# Reading a binder for the single-stranded DNA-binding protein, one change at a time

The target is a single-stranded DNA-binding protein from Ecdysozoa.

Target sequence: MPKTFLFEALRATSQYTPRVEKSINQVTLLGRVGAEPQKRGSEEHPVVVFSLATHTNSRLTSGEVQQRTEWHRISVFKPLLRDAVYQYMGKGQRVFVQGRLMYGDIVDANGVQRSTTTIVADDVIFLSKSSAAAEPEVESA

Starting binder sequence: SEDEELDKQVKEIMENLGGLPVMIFVYYDDPEAAFKKLANMSDKQLRKTFEKYADNPEDLTDKTFKKYAKVFRKYADDPNRILDKLQKYLAQ

The two are predicted to dock like this:
Amino acid sequence: MPKTFLFEALRATSQYTPRVEKSINQVTLLGRVGAEPQKRGSEEHPVVVFSLATHTNSRLTSGEVQQRTEWHRISVFKPLLRDAVYQYMGKGQRVFVQGRLMYGDIVDANGVQRSTTTIVADDVIFLSKSSAAAEPEVESA
Amino acid sequence: SEDEELDKQVKEIMENLGGLPVMIFVYYDDPEAAFKKLANMSDKQLRKTFEKYADNPEDLTDKTFKKYAKVFRKYADDPNRILDKLQKYLAQ
Repeated sequence: MPKTFLFEALRATSQYTPRVEKSINQVTLLGRVGAEPQKRGSEEHPVVVFSLATHTNSRLTSGEVQQRTEWHRISVFKPLLRDAVYQYMGKGQRVFVQGRLMYGDIVDANGVQRSTTTIVADDVIFLSKSSAAAEPEVESA
Repeated sequence: SEDEELDKQVKEIMENLGGLPVMIFVYYDDPEAAFKKLANMSDKQLRKTFEKYADNPEDLTDKTFKKYAKVFRKYADDPNRILDKLQKYLAQ
């Protein structure tokens, strides 16, 4: 089959795509939890929030290696994932996060508008175990 | 149905003002009270709030503003109904 036919077939398939433009909003992070997760919101509308540290090393012109740390706010709405994060996640734990960026504005106590962002988690995968989480604490209750 | 109409309204709100529901859940300890407070704002204050979350504030016409404000105000005294739908949207 000639190569020209393949390009024409791909072009014809694109003619049936809806006119709504497609976009991608995806964040993938691998890092360490900064503090115990916090449960926010209400009992009926909970969200679990935690911070995740990622590091970038760069070599300065002097030859020294500089480490930069970025802190990411992660918000977990999915009920089973949210509850697992709240119950099992601990400070310093190594986790993988995939989610999407959401932006908003808040008004601080001084009335000043401030931009903020959070990553709404689609998945959180625990890559290390807390020693406390490995013990059978449920059985002692 | 009422539930289907609310689902349609929630989808439109999330597509156009999606950062606003995220703020309600993430940055307020009482999202039901925060929603009620927003719904009870004057048109001037509420429009300023919606404009902060619209991708293009110029697309927030008087008609579109009134449509979203009406939805917020309809649920001011029963915020759980709309907040349930907004959370479901964020959780999918």

The structures and binding effects described here are plausible, but all of them are computed and none has been measured.

## 1. Val22 and Tyr53

What happens when the starting design, our first template, takes two changes at once: V22Q in helix 1 and Y53N in helix 3?

The pair is predicted to be neutral, so the template stays as it is. Binder Val22 rests against target Met102, and Gln22 still does. Binder Tyr53 lies against target Gly104 and Asp105, and its side chain hydrogen-bonds to the backbone of Asp105. The smaller Asn53 keeps that hydrogen bond and the contact with Asp105 but gives up Gly104. Elsewhere, binder Leu90 gains contact with Met102, while binder Gln87 loses its contact with Phe77 and a hydrogen bond to the backbone of His45. The flat result may reflect small gains and losses that cancel, though the two changes are not separated.

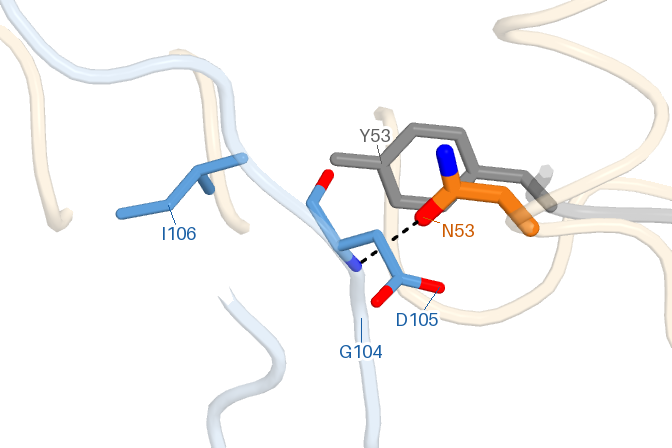
Close-up of Y53N, with the old side chain in gray, the new one in orange and target residues Gly104, Asp105 and Ile106 in blue. Each close-up shows one of several predicted models, with close polar atoms joined by dashes; the description keeps to bonds found in a majority of the models.

## 2. Glu32 and Asp84

How does the template respond to E32D in helix 2 together with D84H in helix 5?

This variant is less likely to bind, by the model, and the template is kept. In the template, binder Glu32 hydrogen-bonds to target Ser42 and His45, both in a loop. Binder Asp84 also hydrogen-bonds to His45, but sits near target Glu44, which carries the same negative charge. The model does not place either new side chain reliably, so the new contacts cannot be read. Asp32 keeps the acid on a shorter side chain, which may reach the loop less well, but this pair cannot show which change matters.

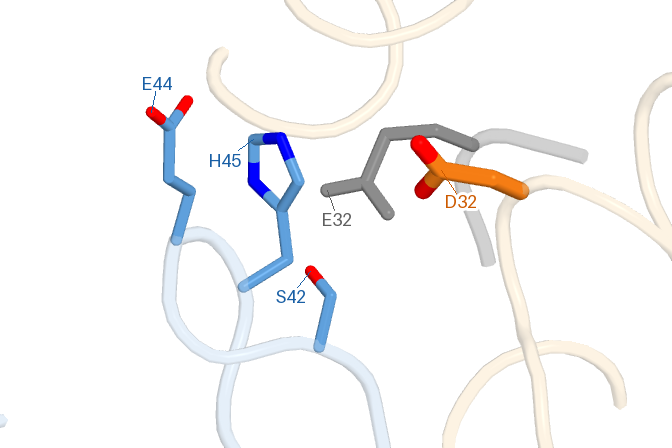
Close-up of E32D, with target residues Ser42, Glu44 and His45.

## 3. Leu90

Leu90 sits in helix 5, near the end of the binder. What does L90V do?

Predicted binding is weaker, and the template does not change. The leucine side chain rests against target Phe77, while the residue's own backbone hydrogen-bonds to target Arg100. The position of Val90 is uncertain in the model. Valine is just as greasy but shorter, so a likely reason is that it covers less of the Phe77 ring.

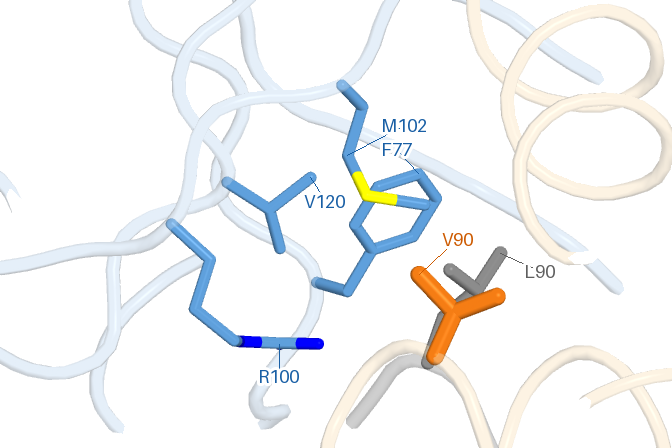
Close-up of L90V, with target residues Phe77, Arg100, Met102 and Val120.

## 4. Gly19 and Glu32

Now take G19N in helix 1 and E32K in helix 2, made together. Where does this variant land?

It is expected to reduce affinity, so the template carries on unchanged. Gly19 has only marginal contact with target Met102 and Tyr103. Glu32 has more to lose: its hydrogen bonds to target Ser42 and His45. Neither replacement is placed with confidence. Lysine reverses the charge at position 32, which may disrupt those hydrogen bonds, but Asn19 adds bulk where there was none and could share the blame.

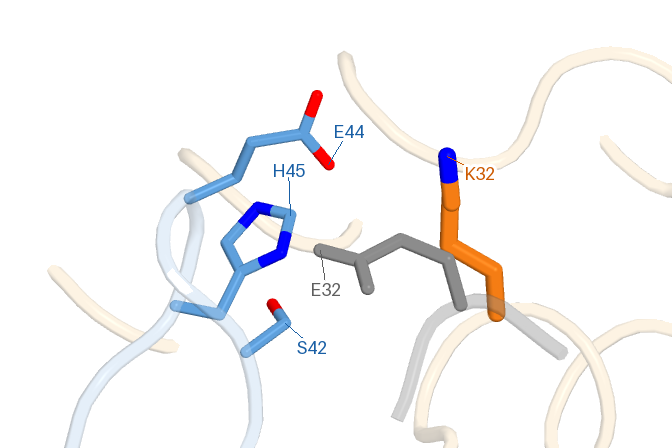
Close-up of E32K, with target residues Ser42, Glu44 and His45.

## 5. Asp84

D84H appeared earlier alongside E32D. What does it do by itself?

Alone, it is predicted to be deleterious, and the template stays. The outcome shows that D84H is enough to weaken the predicted binding of this template, though it does not clear E32D. Removing a negative charge from beside target Glu44 might sound helpful. But Asp84 also hydrogen-bonds to target His45, through both its side chain and its backbone, and losing some of that may cost more than the charge relief returns. The model is unsure where His84 goes, so this remains a guess.

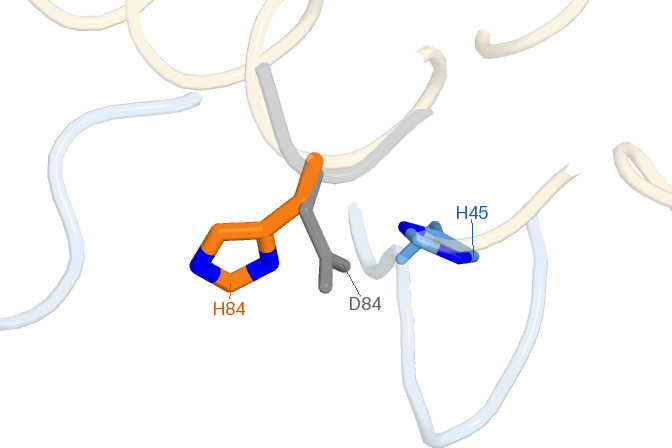
Close-up of D84H, with target residue His45.

## 6. Asn56

Asn56 lies in a loop of the binder. What does N56D do to the template?

Predicted binding is stronger, and this variant becomes the new template. The contacts do not explain why. Neither Asn56 nor Asp56 holds any lasting contact with the target, and the one recorded shift is a small loss: binder Tyr53 no longer rests against target Asp105. The change adds a negative charge, but how that would help is not visible here.

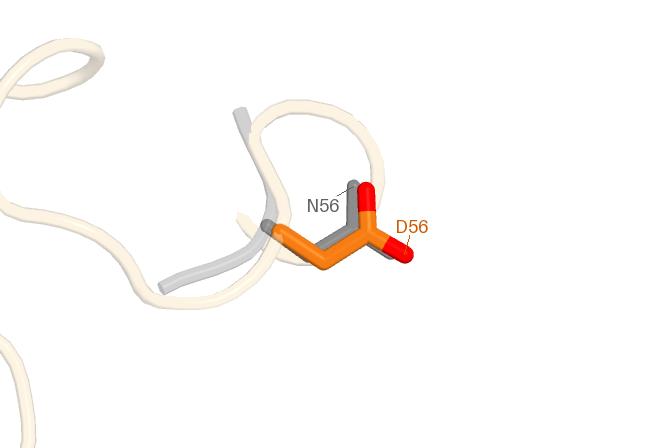
Close-up of N56D, where no target residue is close enough to be drawn.

## 7. Gln87 to glutamate

Gln87 sits in helix 5. On the new template, how does Q87E fare?

It is predicted to be strongly deleterious, so the template is kept. Gln87 lies against target His45 and Phe77, and its side chain hydrogen-bonds to the backbone of target Pro46. Glu87 has no dependable position in the model. The two side chains are almost the same size, so the likelier culprit is the negative charge, which sits poorly against a surface made partly of Phe77.

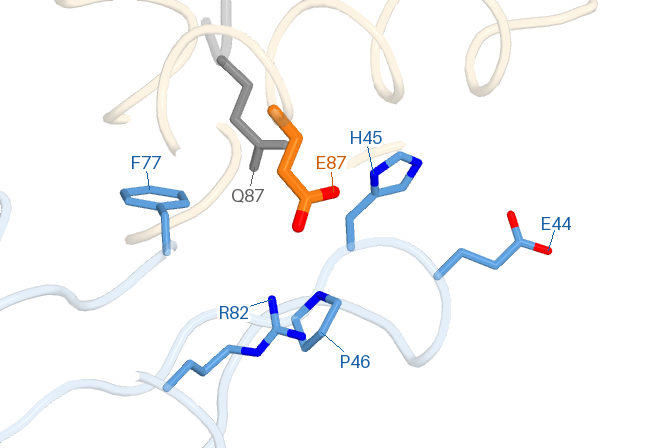
Close-up of Q87E, with target residues Glu44, His45, Pro46, Phe77 and Arg82.

## 8. Gln87 to asparagine

Q87N keeps the same polar, uncharged group on a shorter side chain. What does the model make of it?

Binding is again predicted to be much weaker, and the template holds. The contacts at stake are the same: target His45, Phe77 and the backbone of Pro46. Asn87 is not placed reliably either. Since no charge is introduced, lost reach is the simplest explanation. Position 87 seems to need length as well as neutrality.

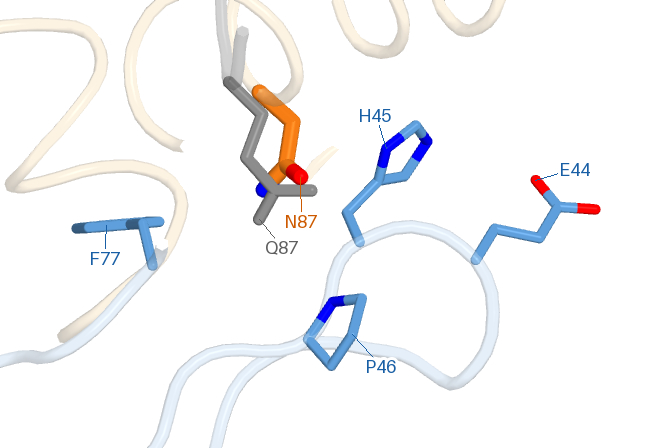
Close-up of Q87N, with target residues Glu44, His45, Pro46 and Phe77.

## 9. Gln87 to tyrosine

Q87Y brings in a large aromatic side chain that still carries a polar group. What is the result?

This variant is more likely to bind, by the model, and becomes the template. Tyr87 keeps the contacts with target His45 and Phe77 and the hydrogen bond to the backbone of Pro46. It adds contact with Pro46 itself and a hydrogen bond to target Arg82. Some contacts fade elsewhere: binder Val26 leaves target Val47, and binder Pro31 leaves Gly41 and Ser42. Binder Tyr28, meanwhile, reaches target Ile106. A broad ring that can still hydrogen-bond probably suits this mixed surface.

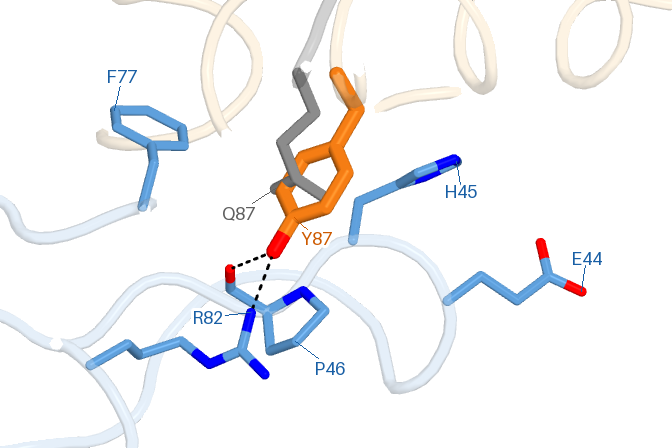
Close-up of Q87Y, with target residues Glu44, His45, Pro46, Phe77 and Arg82.

## 10. Phe25

Phe25 is in helix 1. How does the template take F25M?

The change is expected to reduce affinity, and the template remains. Phe25 touches target His45 and Phe77, whereas Met25 keeps only Phe77. Methionine is also hydrophobic, so greasiness alone does not seem to be enough. The flat aromatic ring is probably what serves two ringed neighbors at once.

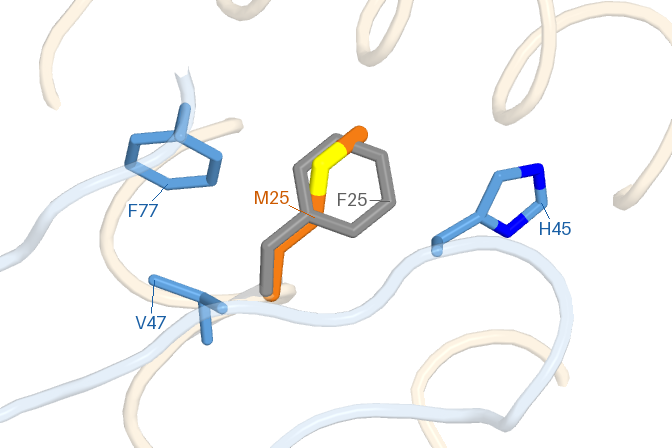
Close-up of F25M, with target residues His45, Val47 and Phe77.

## 11. Glu32 to asparagine

Position 32 returns, this time alone. What does E32N do?

It is predicted to be neutral, and the template is unchanged. On this template Glu32 no longer has any lasting contact with the target, and neither does Asn32. With nothing to lose at the interface, little effect is unsurprising. The role of a residue can shift as the design around it changes: on the starting design, this glutamate had hydrogen bonds to target Ser42 and His45.

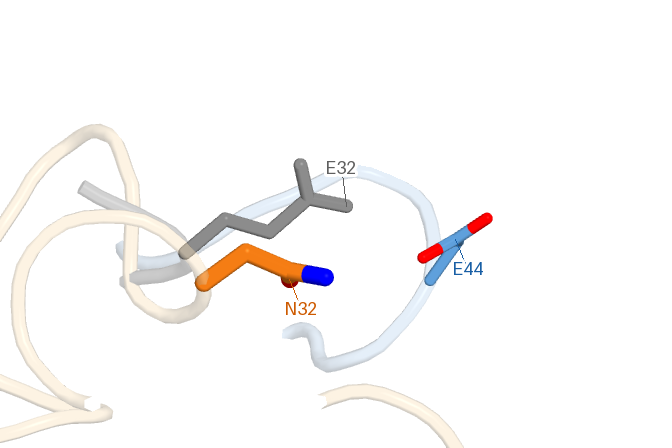
Close-up of E32N, with target residue Glu44.

## 12. Phe25 and Ala91

F25I in helix 1 and A91D in helix 5 are made together. What follows?

Predicted binding is far weaker, so the template stays. Both original residues rest against target Phe77, and Phe25 also touches target His45. Neither new side chain has a trustworthy position. Isoleucine removes the aromatic ring, and aspartate puts a charge where a small, nonpolar residue met Phe77. Either could plausibly hurt, and the pair does not say how the damage is divided.

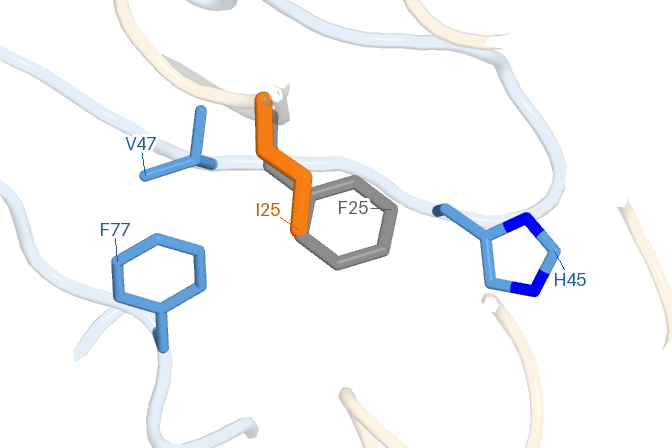
Close-up of F25I, with target residues His45, Val47 and Phe77.

## 13. Val22 and Val26

What if two valines in helix 1 change at once, as V22K and V26A?

The variant is much less likely to bind, by the model, and the template is kept. Val22 touches target Met102 and Val120. Lys22 keeps Met102, loses Val120 and comes near target Arg100, which is also positive. Ala26 still touches target Phe77, as Val26 did. Nearby, binder Tyr27 swaps its contacts with target Arg73 for new ones at Thr118, and binder Asp29 gains a salt bridge with target Arg40. Repulsion between Lys22 and Arg100 is a reasonable suspect, but the smaller Ala26 may contribute too.

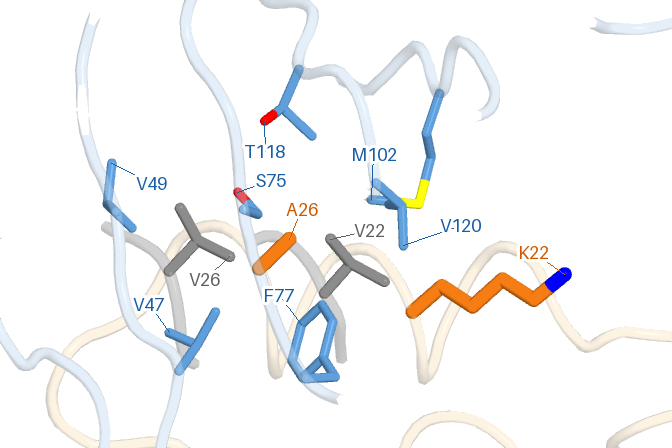
Close-up of V26A and V22K, with target residues Val47, Val49, Ser75, Phe77, Met102, Thr118 and Val120.

## 14. Tyr27 and Asp84

Y27F in helix 1 is paired with D84H in helix 5. How does this combination do?

It is expected to enhance affinity, and it becomes the template. Tyr27 hydrogen-bonds to target Arg73, Thr116 and the backbone of Thr117. Phe27 gives up all three hydrogen bonds, yet stays against Arg73, Ile106 and Thr116 and adds Thr118. His84 keeps a hydrogen bond to target His45, as Asp84 had. Binder Phe25 also gains a backbone-to-backbone hydrogen bond with target Gly41.

D84H alone weakened predicted binding on the starting design, so Y27F may be the helpful partner. However, the template has since changed at positions 56 and 87, and Y27F is never tested alone, so the credit stays open.

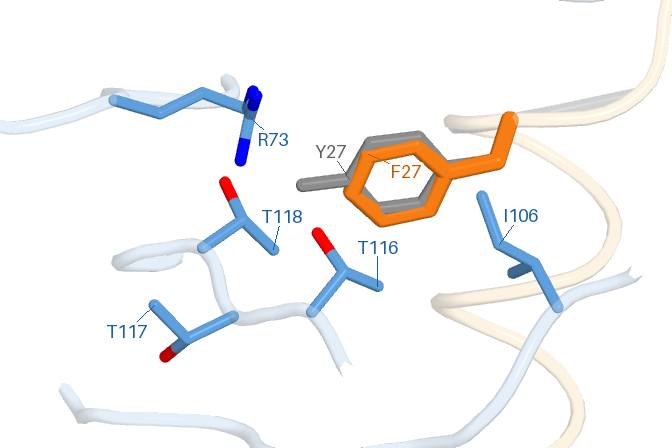
Close-up of Y27F, with target residues Arg73, Ile106, Thr116, Thr117 and Thr118.

## 15. Tyr87

With tyrosine now at position 87, what does Y87E do?

It is predicted to be severely deleterious, and the template does not move. Tyr87 touches target His45, Pro46 and Phe77, and hydrogen-bonds to Arg82 and to the backbone of Pro46. The model cannot settle Glu87. A negative charge near Arg82 might look attractive, but it evidently does not make up for the loss in the model. As with Q87E, a charged side chain is probably a poor substitute for one that can lie against Phe77.

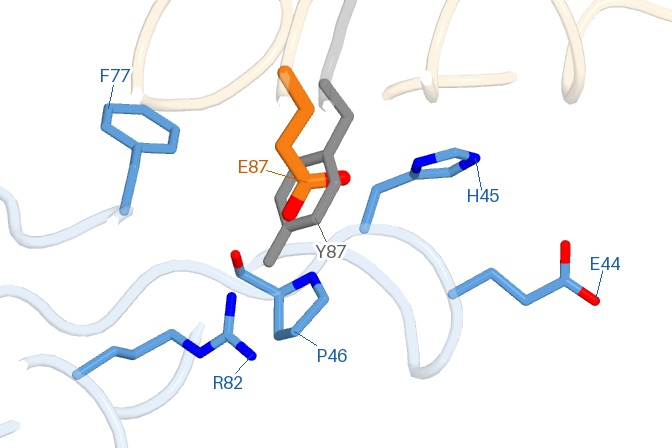
Close-up of Y87E, with target residues Glu44, His45, Pro46, Phe77 and Arg82.

## 16. Met23

Met23 sits in helix 1. What does M23L, a swap between two hydrophobic residues, do?

Predicted binding is much weaker, and the template stands. Met23 lies against target Met102, Tyr103, Gly104 and Ile106. Leu23 makes only faint contact with Asp105 and Ile106. Binder Val26 gains contacts with target Ser75 and Thr118 and a backbone hydrogen bond to Arg73, but binder Val22 loses Val120, Phe27 loses Arg73, and Phe25 loses its backbone hydrogen bond with Gly41. Since both side chains are greasy, shape is the likelier issue: methionine is longer and unbranched.

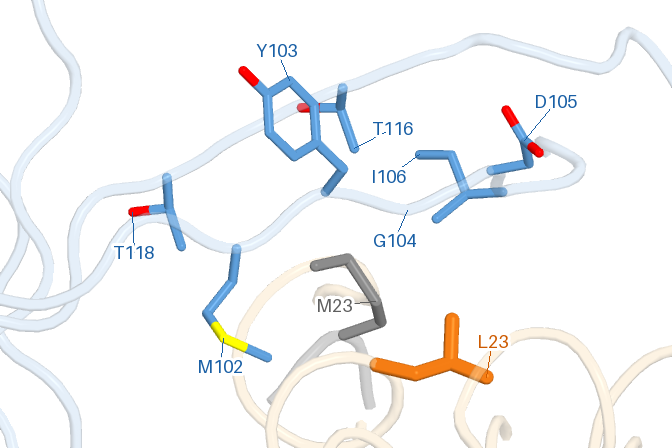
Close-up of M23L, with target residues Met102, Tyr103, Gly104, Asp105, Ile106, Thr116 and Thr118.

## The best design

The overall best is the variant that pairs Y27F with D84H, built on N56D and Q87Y. Its predicted binding is far stronger than that of the starting design.

Final binder sequence: SEDEELDKQVKEIMENLGGLPVMIFVFYDDPEAAFKKLANMSDKQLRKTFEKYADDPEDLTDKTFKKYAKVFRKYADDPNRILHKLYKYLAQ

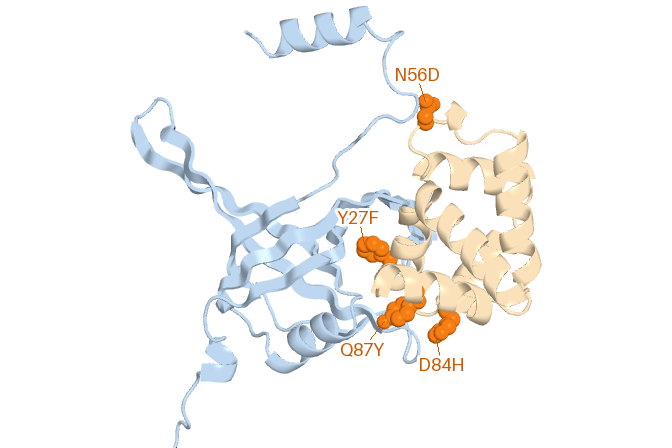
The whole final complex, with the target in pale blue, the binder in pale orange and the side chains that differ from the start as orange spheres.

## What this target wants from a binder

The predictions favor a greasy, well-shaped face on helix 1, backed by helix 5. Around target Phe77 and His45, they favor an aromatic residue at binder position 25: methionine is worse there, and isoleucine fails in a pair. Position 87 is the clearest lesson. Tyrosine beats glutamine, while asparagine and glutamate both do badly, so this site calls for a long or broad, uncharged side chain that can also hydrogen-bond. Leucine is favored over valine at position 90, and a small, nonpolar residue at 91 fits the contacts, though A91D was tested only alongside F25I.

Along the target strand running from Met102 to Ile106, methionine at position 23 is strongly favored over leucine. Position 22 seems to tolerate glutamine, at least beside Y53N, but lysine there is risky near target Arg100, with the caveat that it came with V26A. Phenylalanine at 27 appears in the best design, where contact with Arg73, Ile106, Thr116 and Thr118 remains without the tyrosine's hydrogen bonds.

Some positions depend on context. Histidine at 84 is unfavorable alone on the starting design, yet is part of the best one. Position 32 accepts asparagine once its contacts have gone. Aspartate at 56 helps for reasons the contacts do not reveal. Above all, the predictions warn against placing charge beside Phe77 and against assuming that one hydrophobic residue can stand in for another.